Student: The target is a bacterial DUF2520 domain-containing protein: MRTGPLHIAIVGKGNLGTHLFNGLLDAHAPYFIGRDLQLHSPTDVVLVCVPDDQTASVCQSLPQDALVAHTAGALPLQNDARRGVFYPLYSFTKEASLNWGEVPILLEARTKEDETLLREIALCLTKNVFHVPYEKREKLHAAAVMVNNFTNHLYTLAYEHAAEHDLPVEILHAIMRQGPDKAIKLGPKKSQTGPAVRYDAPTLAKHLDSIKDPEVQQLYRLLSGSIQKHHPKDEL

The starting minibinder is: MTKEKIREVGDEVFEDLKKRFPDKYDILKEIQKEVYAILESLDEKSDSFYNDFLMDSAEVFQKYGMADEFLDLYKALKKN

Co-folded model of the target and the binder:
């Protein structure tokens, strides 16, 4: 049985740190600490929400007998005693509202006791709580980069292509919104459309001719080929 | 949420806390002073006004060892 709210120090007032503060207030006692990393007594857990290149040094500067969890998907569990990972798999913005219930939280800690404590904190926010050690988290992070970061870069390239041809980018907004829902509902392979999956060589050639940047043209070729490999013509 | 409403709720909460914890009266006076200084320093028209108040005030209560009592203030404000 819990004896009261956990006292949770948060390092970093960025988007994630702010969302954690707000999400934990109903059940626990979160507070921010500054660059001097001075903990107030008592503190049960420290959540480190700083950029990846600062995370290891911040964790190392905090007391070894305090439970310190970083929130970085790409970084391993830190080597000191009482270290953990508290990684929400989500792209946080400055928006005031967030449905934490949709956010998976990936956990790891040096001991089962410390992971249980991190789990109790995570369950305040969401039911989607998973033990995912670094090896698997690293592979999952690569998939998340494809889903989120590379897809956004493709939007950038599409906007530039439209602008180069004097087309309003707003025309693209509806299919940008619909694509992810359709992929989730049907699976991305089953929902694939376009000239590559149809083996429409004339349309592919016409599109390539309209692309001026050789690097973008090469990306178009590689993606079209990859789609075709995942959709062999004898299976259509 | 306005500065006037926050101060109204805060006056009630701090009065209650001082009655419940008379041995911490001086600490609660200092907490109240710092919390109201934070309130006065913030821009009421900022989109982040209320959230900034909560974040900065939580640290004040924690610093003085009264983090559980910050939750009394938070819950009182949330009901308004």
């Amino acid at each position: 049985m819990r004896t009261g709210p956990l006292h949770i120090a948060i390092v970093g007032k960025g988007n994630l740190g702010t969302h954690l503060f707000n999400g934990l207030l109903d059940a626990h006692a979160p507070y921010f600490i500054g660059r001097d990393l001075q903990l107030h007594s008592p503190t049960d857990v420290v959540l480190v929400c700083v950029p990846d290149d600062q995370t290891a040094s911040v964790c190392q500067s905090l007391p070894q007998d305090a439970l310190v969890a970083h929130t970085a998907g790409a970084l391993p569990l830190q080597n000191d005693a009482r270290r953990g990972v508290f990684y929400p798999l989500y792209s946080f913005t400055k928006e005031a509202s967030l449905n934490w219930g949709e956010v998976p939280i990936l956990l790891e800690a040096r001991t089962k006791e410390d992971e249980t404590l991190l789990r109790e904190i995570a369950l305040c926010l969401t039911k989607n709580v998973f033990h995912v050690p670094y090896e698997k988290r690293e592979k999952l992070h690569a998939a998340a980069v494809m889903v989120n970061n590379f897809t956004n870069h493709l939007y950038t390239l599409a906007y530039e292509h439209a602008a180069e041809h004097d087309l309003p980018v707003e025309i693209l907004h509806a299919i940008m919104r619909q694509g992810p829902d359709k992929a989730i509902k049907l699976g991305p392979k089953k929902s694939q459309t376009g000239p590559a999956v149809r083996y429409d060589a004339p349309t592919l050639a016409k599109h390539l001719d309209s692309i001026k940047d050789p690097e973008v043209q090469q990306l178009y070729r590689l993606l079209s080929g990859s789609i075709q490999k995942h959709h062999p013509k004898d299976e259509l | 949420m306005t500065k006037e409403k926050i101060r109204e709720v805060g006056d009630e909460v701090f009065e209650d806390l001082k009655k419940r914890f008379p041995d911490k009266y001086d600490i609660l006076k200092e907490i109240q002073k710092e919390v109201y200084a934070i309130l006065e320093s913030l821009d009421e028209k900022s989109d982040s006004f209320y959230n900034d108040f909560l974040m900065d005030s939580a640290e004040v209560f924690q610093k003085y060892g009264m983090a559980d009592e910050f939750l009394d203030l938070y819950k009182a404000l949330k009901k308004n």

Tutor: Every structure and effect on binding here is computed rather than measured.

Student: The first trial combines L54→I, M55→V and K63→N in binder helix 3. L54 rests on target F21, M55 on target F21 and F32, and K63 on target H40. Would the complex be more or less stable?

Tutor: Less stable, by prediction, so the starting design remains the template, our best so far. The variant has no reliable placement on the target, and this trial cannot apportion blame among its swaps.

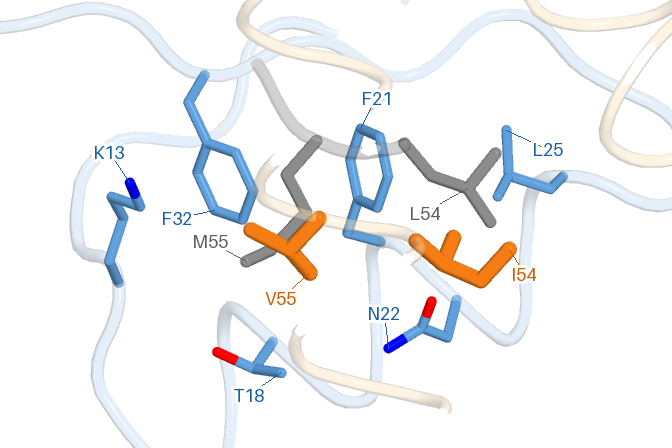
Binder swaps M55→V and L54→I near target F21 and F32, with old side chains gray, new ones orange and target residues blue. Here and below, any dashes link polar atoms that lie close in one sampled model; a bond that most other predictions lack is treated as absent in the text.

Student: Would M55→V alone, replacing the methionine on target F21 and F32, be worth keeping?

Tutor: No, predicted binding declines, and the binder's position becomes uncertain. Short, branched valine probably cannot reach across both aromatic rings as flexible methionine does.

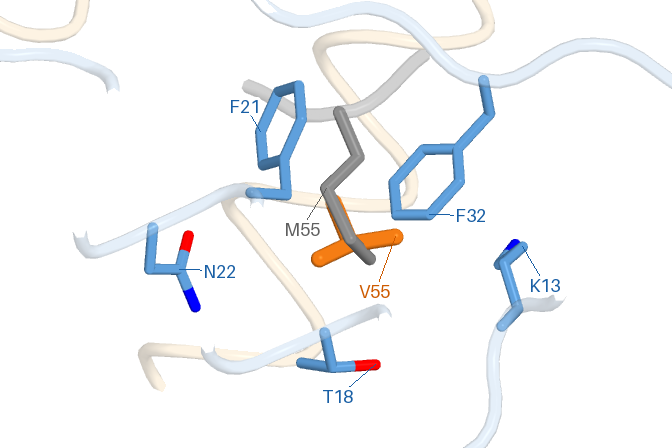
Binder swap M55→V near target T18, F21 and F32.

Student: A58, also in helix 3, lies against target F21. Is binding stronger or weaker with A58→T?

Tutor: Weaker, as modelled, with no dependable contacts to inspect. Threonine may crowd the ring, and it generally suits helices less well than alanine.

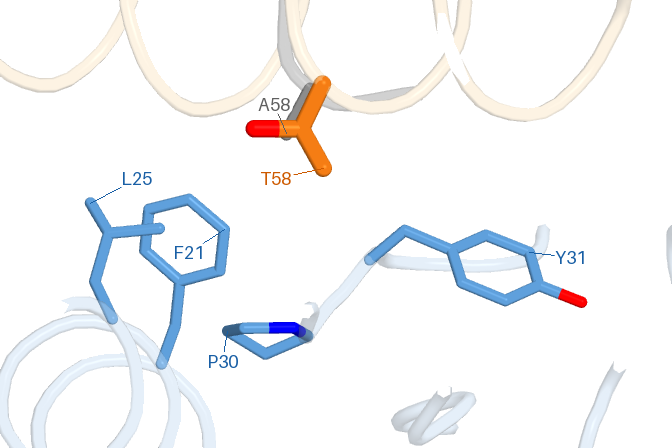
Binder swap A58→T near target F21, L25 and P30.

Student: D52 in helix 3 makes no consistent target contact. Would D52→E make the complex more or less stable?

Tutor: More stable in the prediction, so this becomes the template. E52 has no consistent partner either, so contacts don't explain the gain. Glutamate keeps the charge and favors helices more than aspartate, which might help.

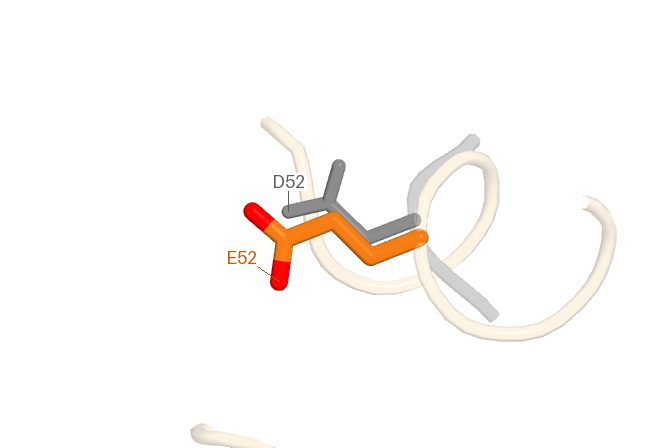
Binder swap D52→E, with no target residue close enough to draw.

Student: In binder helix 4, L71 sits against target P5. Would L71→R be worth adopting?

Tutor: No, predicted binding falls sharply, and no trustworthy arrangement emerges. Perhaps, in these surroundings, arginine gives up a nonpolar contact without settling against polar partners.

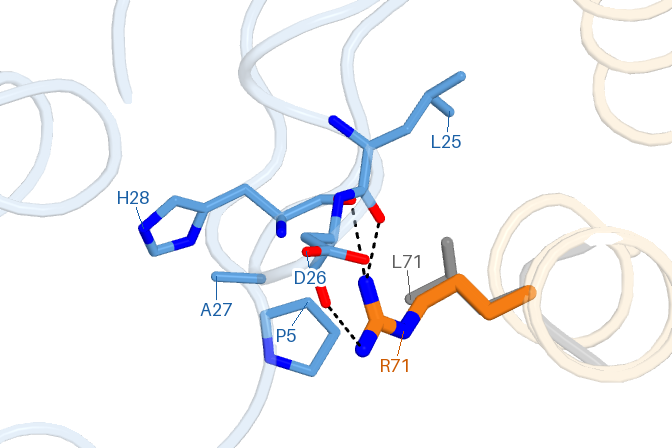
Binder swap L71→R near target P5, L25, D26 and H28.

Student: Next come E59→N, K63→Y and D68→Y. In the template, E59 hydrogen-bonds to target H40, K63 leans on that histidine, and helix 4's D68 hydrogen-bonds to target H7. Stronger or weaker?

Tutor: Much weaker, by prediction, so the template stays. The binding geometry is uncertain. Disturbing contacts with both histidines could be costly, but no swap can be singled out.

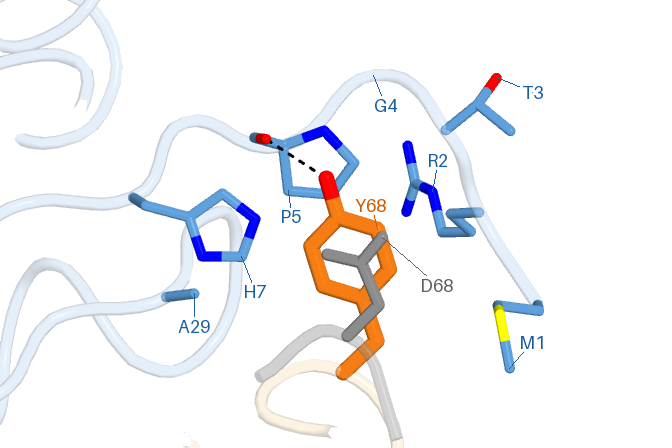
Binder swap D68→Y near target P5, H7 and A29.

Student: With just K63→R, changing the lysine against target H40, would the complex be more or less stable?

Tutor: Far more stable, as computed, and this is the new template. R63 still lies against H40, and binder E59 now nestles against it too. Arginine keeps the positive charge, and its flat guanidinium group may fit a histidine ring better.

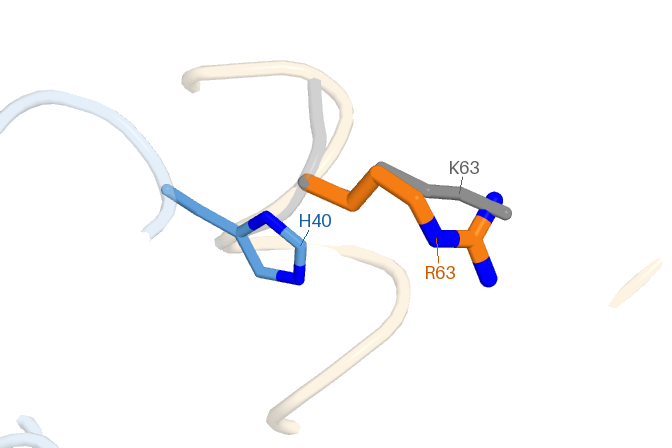
Binder swap K63→R beside target H40.

Student: A67 in helix 4 only grazes target H7 and A29. Would A67→Y be worth keeping?

Tutor: No, modelled binding declines. The tyrosine meets target A29 and Y31 and hydrogen-bonds to the backbone of P30, but the binder shifts. Despite some new contacts elsewhere, binder N51 loses its hydrogen bond to target N22, L54 leaves target F21, and D56 loses its salt bridge to target K13. Accommodating the ring seems to cost more here than it earns.

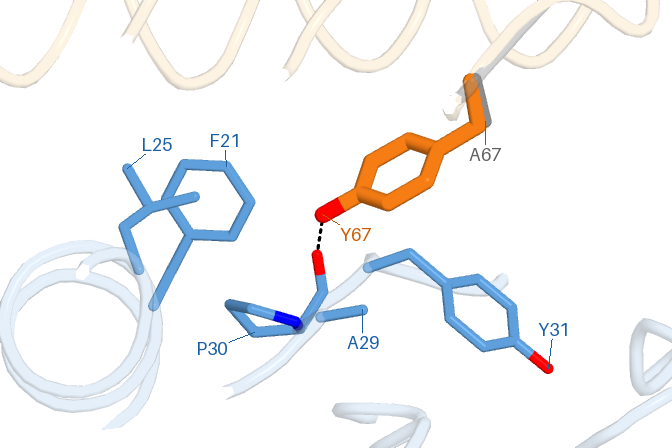
Binder swap A67→Y near target A29, P30 and Y31, with the old binder laid onto the new pose.

Student: E59 in helix 3 both touches and hydrogen-bonds to target H40. Is the E59→S variant stronger or weaker?

Tutor: Weaker in the prediction, so the template stands. Serine hydrogen-bonds to the backbone of target F32 instead, which apparently doesn't repay the lost histidine contacts here.

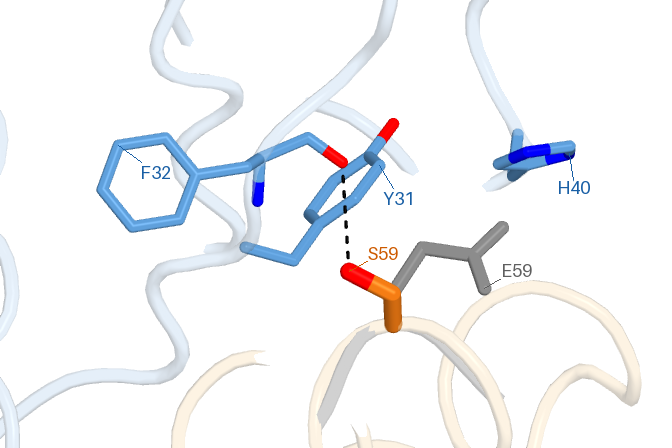
Binder swap E59→S near target Y31, F32 and H40.

Student: Now take Q62→F, R63→V and D68→F. Helix 3's Q62 hydrogen-bonds to target H7 and the P42 backbone, and touches H7, Y31 and H40. R63 rests on target H40, and D68 bonds to target H7. More or less stable?

Tutor: Far less stable, by prediction, with no clear docking arrangement. Replacing these polar side chains with hydrophobic ones probably strips away useful hydrogen bonds, though their separate effects are unresolved.

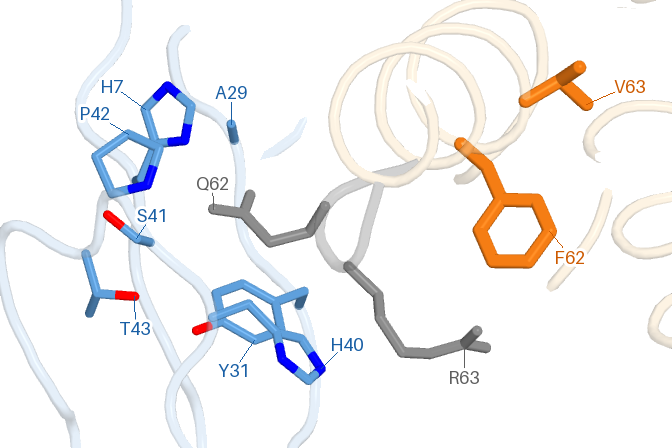
Binder swaps Q62→F and R63→V near target H7, Y31, H40 and P42, with the variant laid onto the earlier pose.

Student: The template now carries R63, and L71 still touches target P5. Would L71→R be worth keeping in this setting?

Tutor: No, expected binding again drops steeply, and the placement is unreliable. The change at position 63 evidently isn't enough to accommodate this arginine.

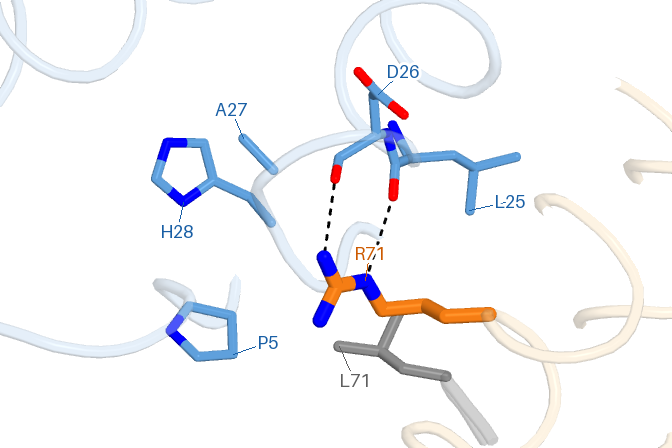
Binder swap L71→R near target P5 and the stretch from L25 to H28.

Student: E59→K reverses the charge of the glutamate bonded to target H40. Stronger or weaker?

Tutor: Much weaker, as modelled, without a credible bound position. Lysine probably forfeits that hydrogen bond, and may be repelled by target K13 or the binder's own R63.

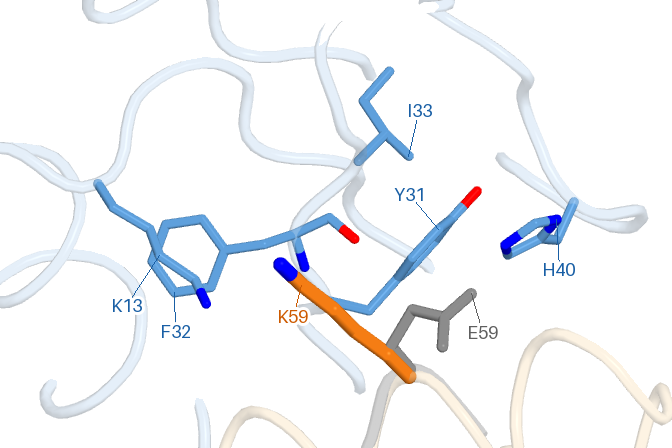
Binder swap E59→K near target K13, F32 and H40, with the variant laid onto the earlier pose.

Student: If M55→E replaced the methionine on target F21 and F32, would the complex be more or less stable?

Tutor: Far less stable, by prediction. Glutamate still touches both rings and forms a salt bridge with target K13. Elsewhere, binder D68 reaches target P5, while N51 loses its hydrogen bond to target N22. The salt bridge probably cannot pay for drawing a charge out of water against aromatic rings.

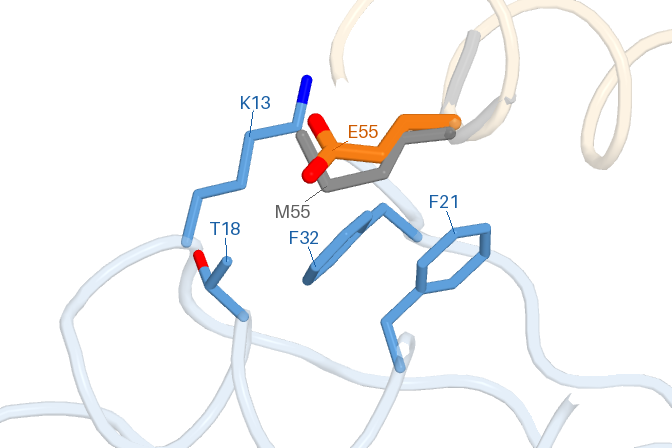
Binder swap M55→E near target K13, F21 and F32.

Student: Would Q62→M be worth adopting? It replaces the glutamine that bonds to target H7 and the P42 backbone while touching H7, Y31 and H40.

Tutor: No, computed binding declines greatly. Methionine touches the same rings but makes neither hydrogen bond, and binder E59 no longer nestles against target H40. Since the side chains are similar in size, glutamine's polar amide is probably what matters.

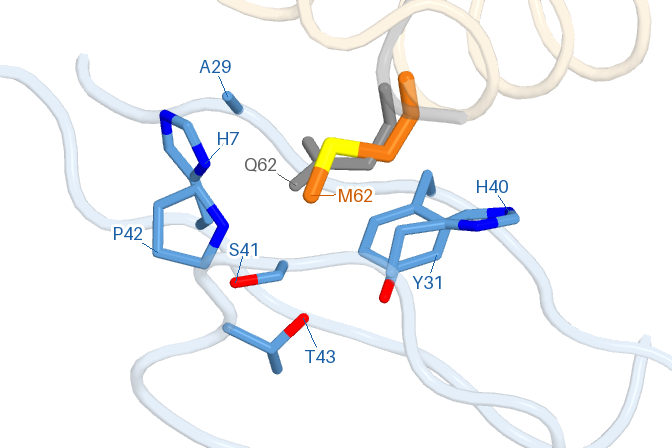
Binder swap Q62→M near target H7, Y31, H40 and P42.

Student: Consider E59→S, A67→Y and L71→R together. E59 bonds to and touches target H40, A67 skims target H7 and A29, and L71 rests on target P5. Stronger or weaker?

Tutor: Much stronger in the prediction, so all three are carried forward, although each alone harms this same template. S59 hydrogen-bonds to the backbone of target F32. Y67 lies against target H7, A29 and P30 and bonds to the P30 backbone. R71 bonds to the backbone of target L25, D26 and H28.

Elsewhere, binder M55 gains target T18, L54 leaves target F21, and Q62 trades its packing against target H7 and H40 for a bond to the H40 backbone.

Arginine suits the exposed carbonyl oxygens where a target helix ends. Perhaps the smaller serine and larger tyrosine seat the binder so that R71 can reach them, but the credit belongs to the combination.

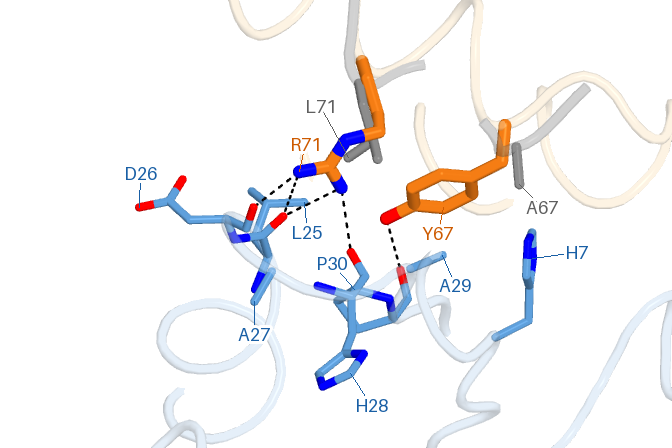
Binder swaps A67→Y and L71→R near target H7, L25, D26, H28, A29 and P30.

Student: Which design is best overall?

Tutor: That one, carrying D52→E, E59→S, K63→R, A67→Y and L71→R. Its interface is confidently modelled, and its predicted binding is far better than the starting design's: MTKEKIREVGDEVFEDLKKRFPDKYDILKEIQKEVYAILESLDEKSDSFYNEFLMDSASVFQRYGMYDEFRDLYKALKKN

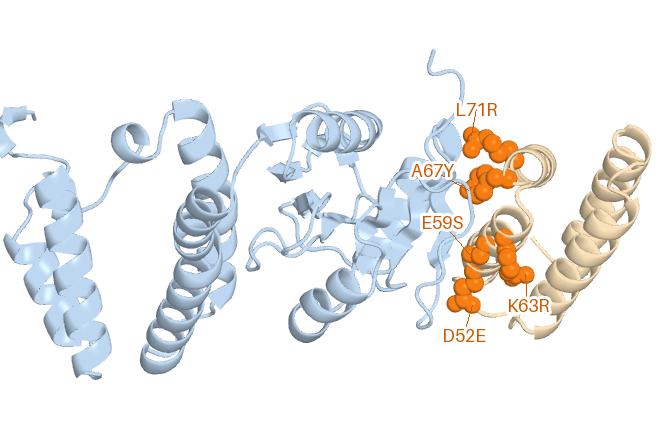
The whole final complex, with the target pale blue, the binder pale orange and side chains that differ from the start as orange spheres.

Student: What does this target want from a binder?

Tutor: In binder helix 3, the predictions favor flexible, nonpolar methionine at 55 against target F21 and F32, small alanine at 58, glutamine at 62 bonding to target H7 and the loop backbone, and arginine at 63 against target H40. Glutamate is preferred at 52 despite lacking a steady partner.

They also favor small, polar S59, aromatic Y67 and long, cationic R71 as a set, all bonding to target backbone. Binder N51, D56, Y74 and K78 keep polar contacts with the target, the first with N22, the second with K13 and the others with D26, though no trial tests them.

The predictions disfavor valine or glutamate at 55, threonine at 58, lysine at 59, hydrophobic replacements at 62, and any member of the S59, Y67 and R71 set introduced alone.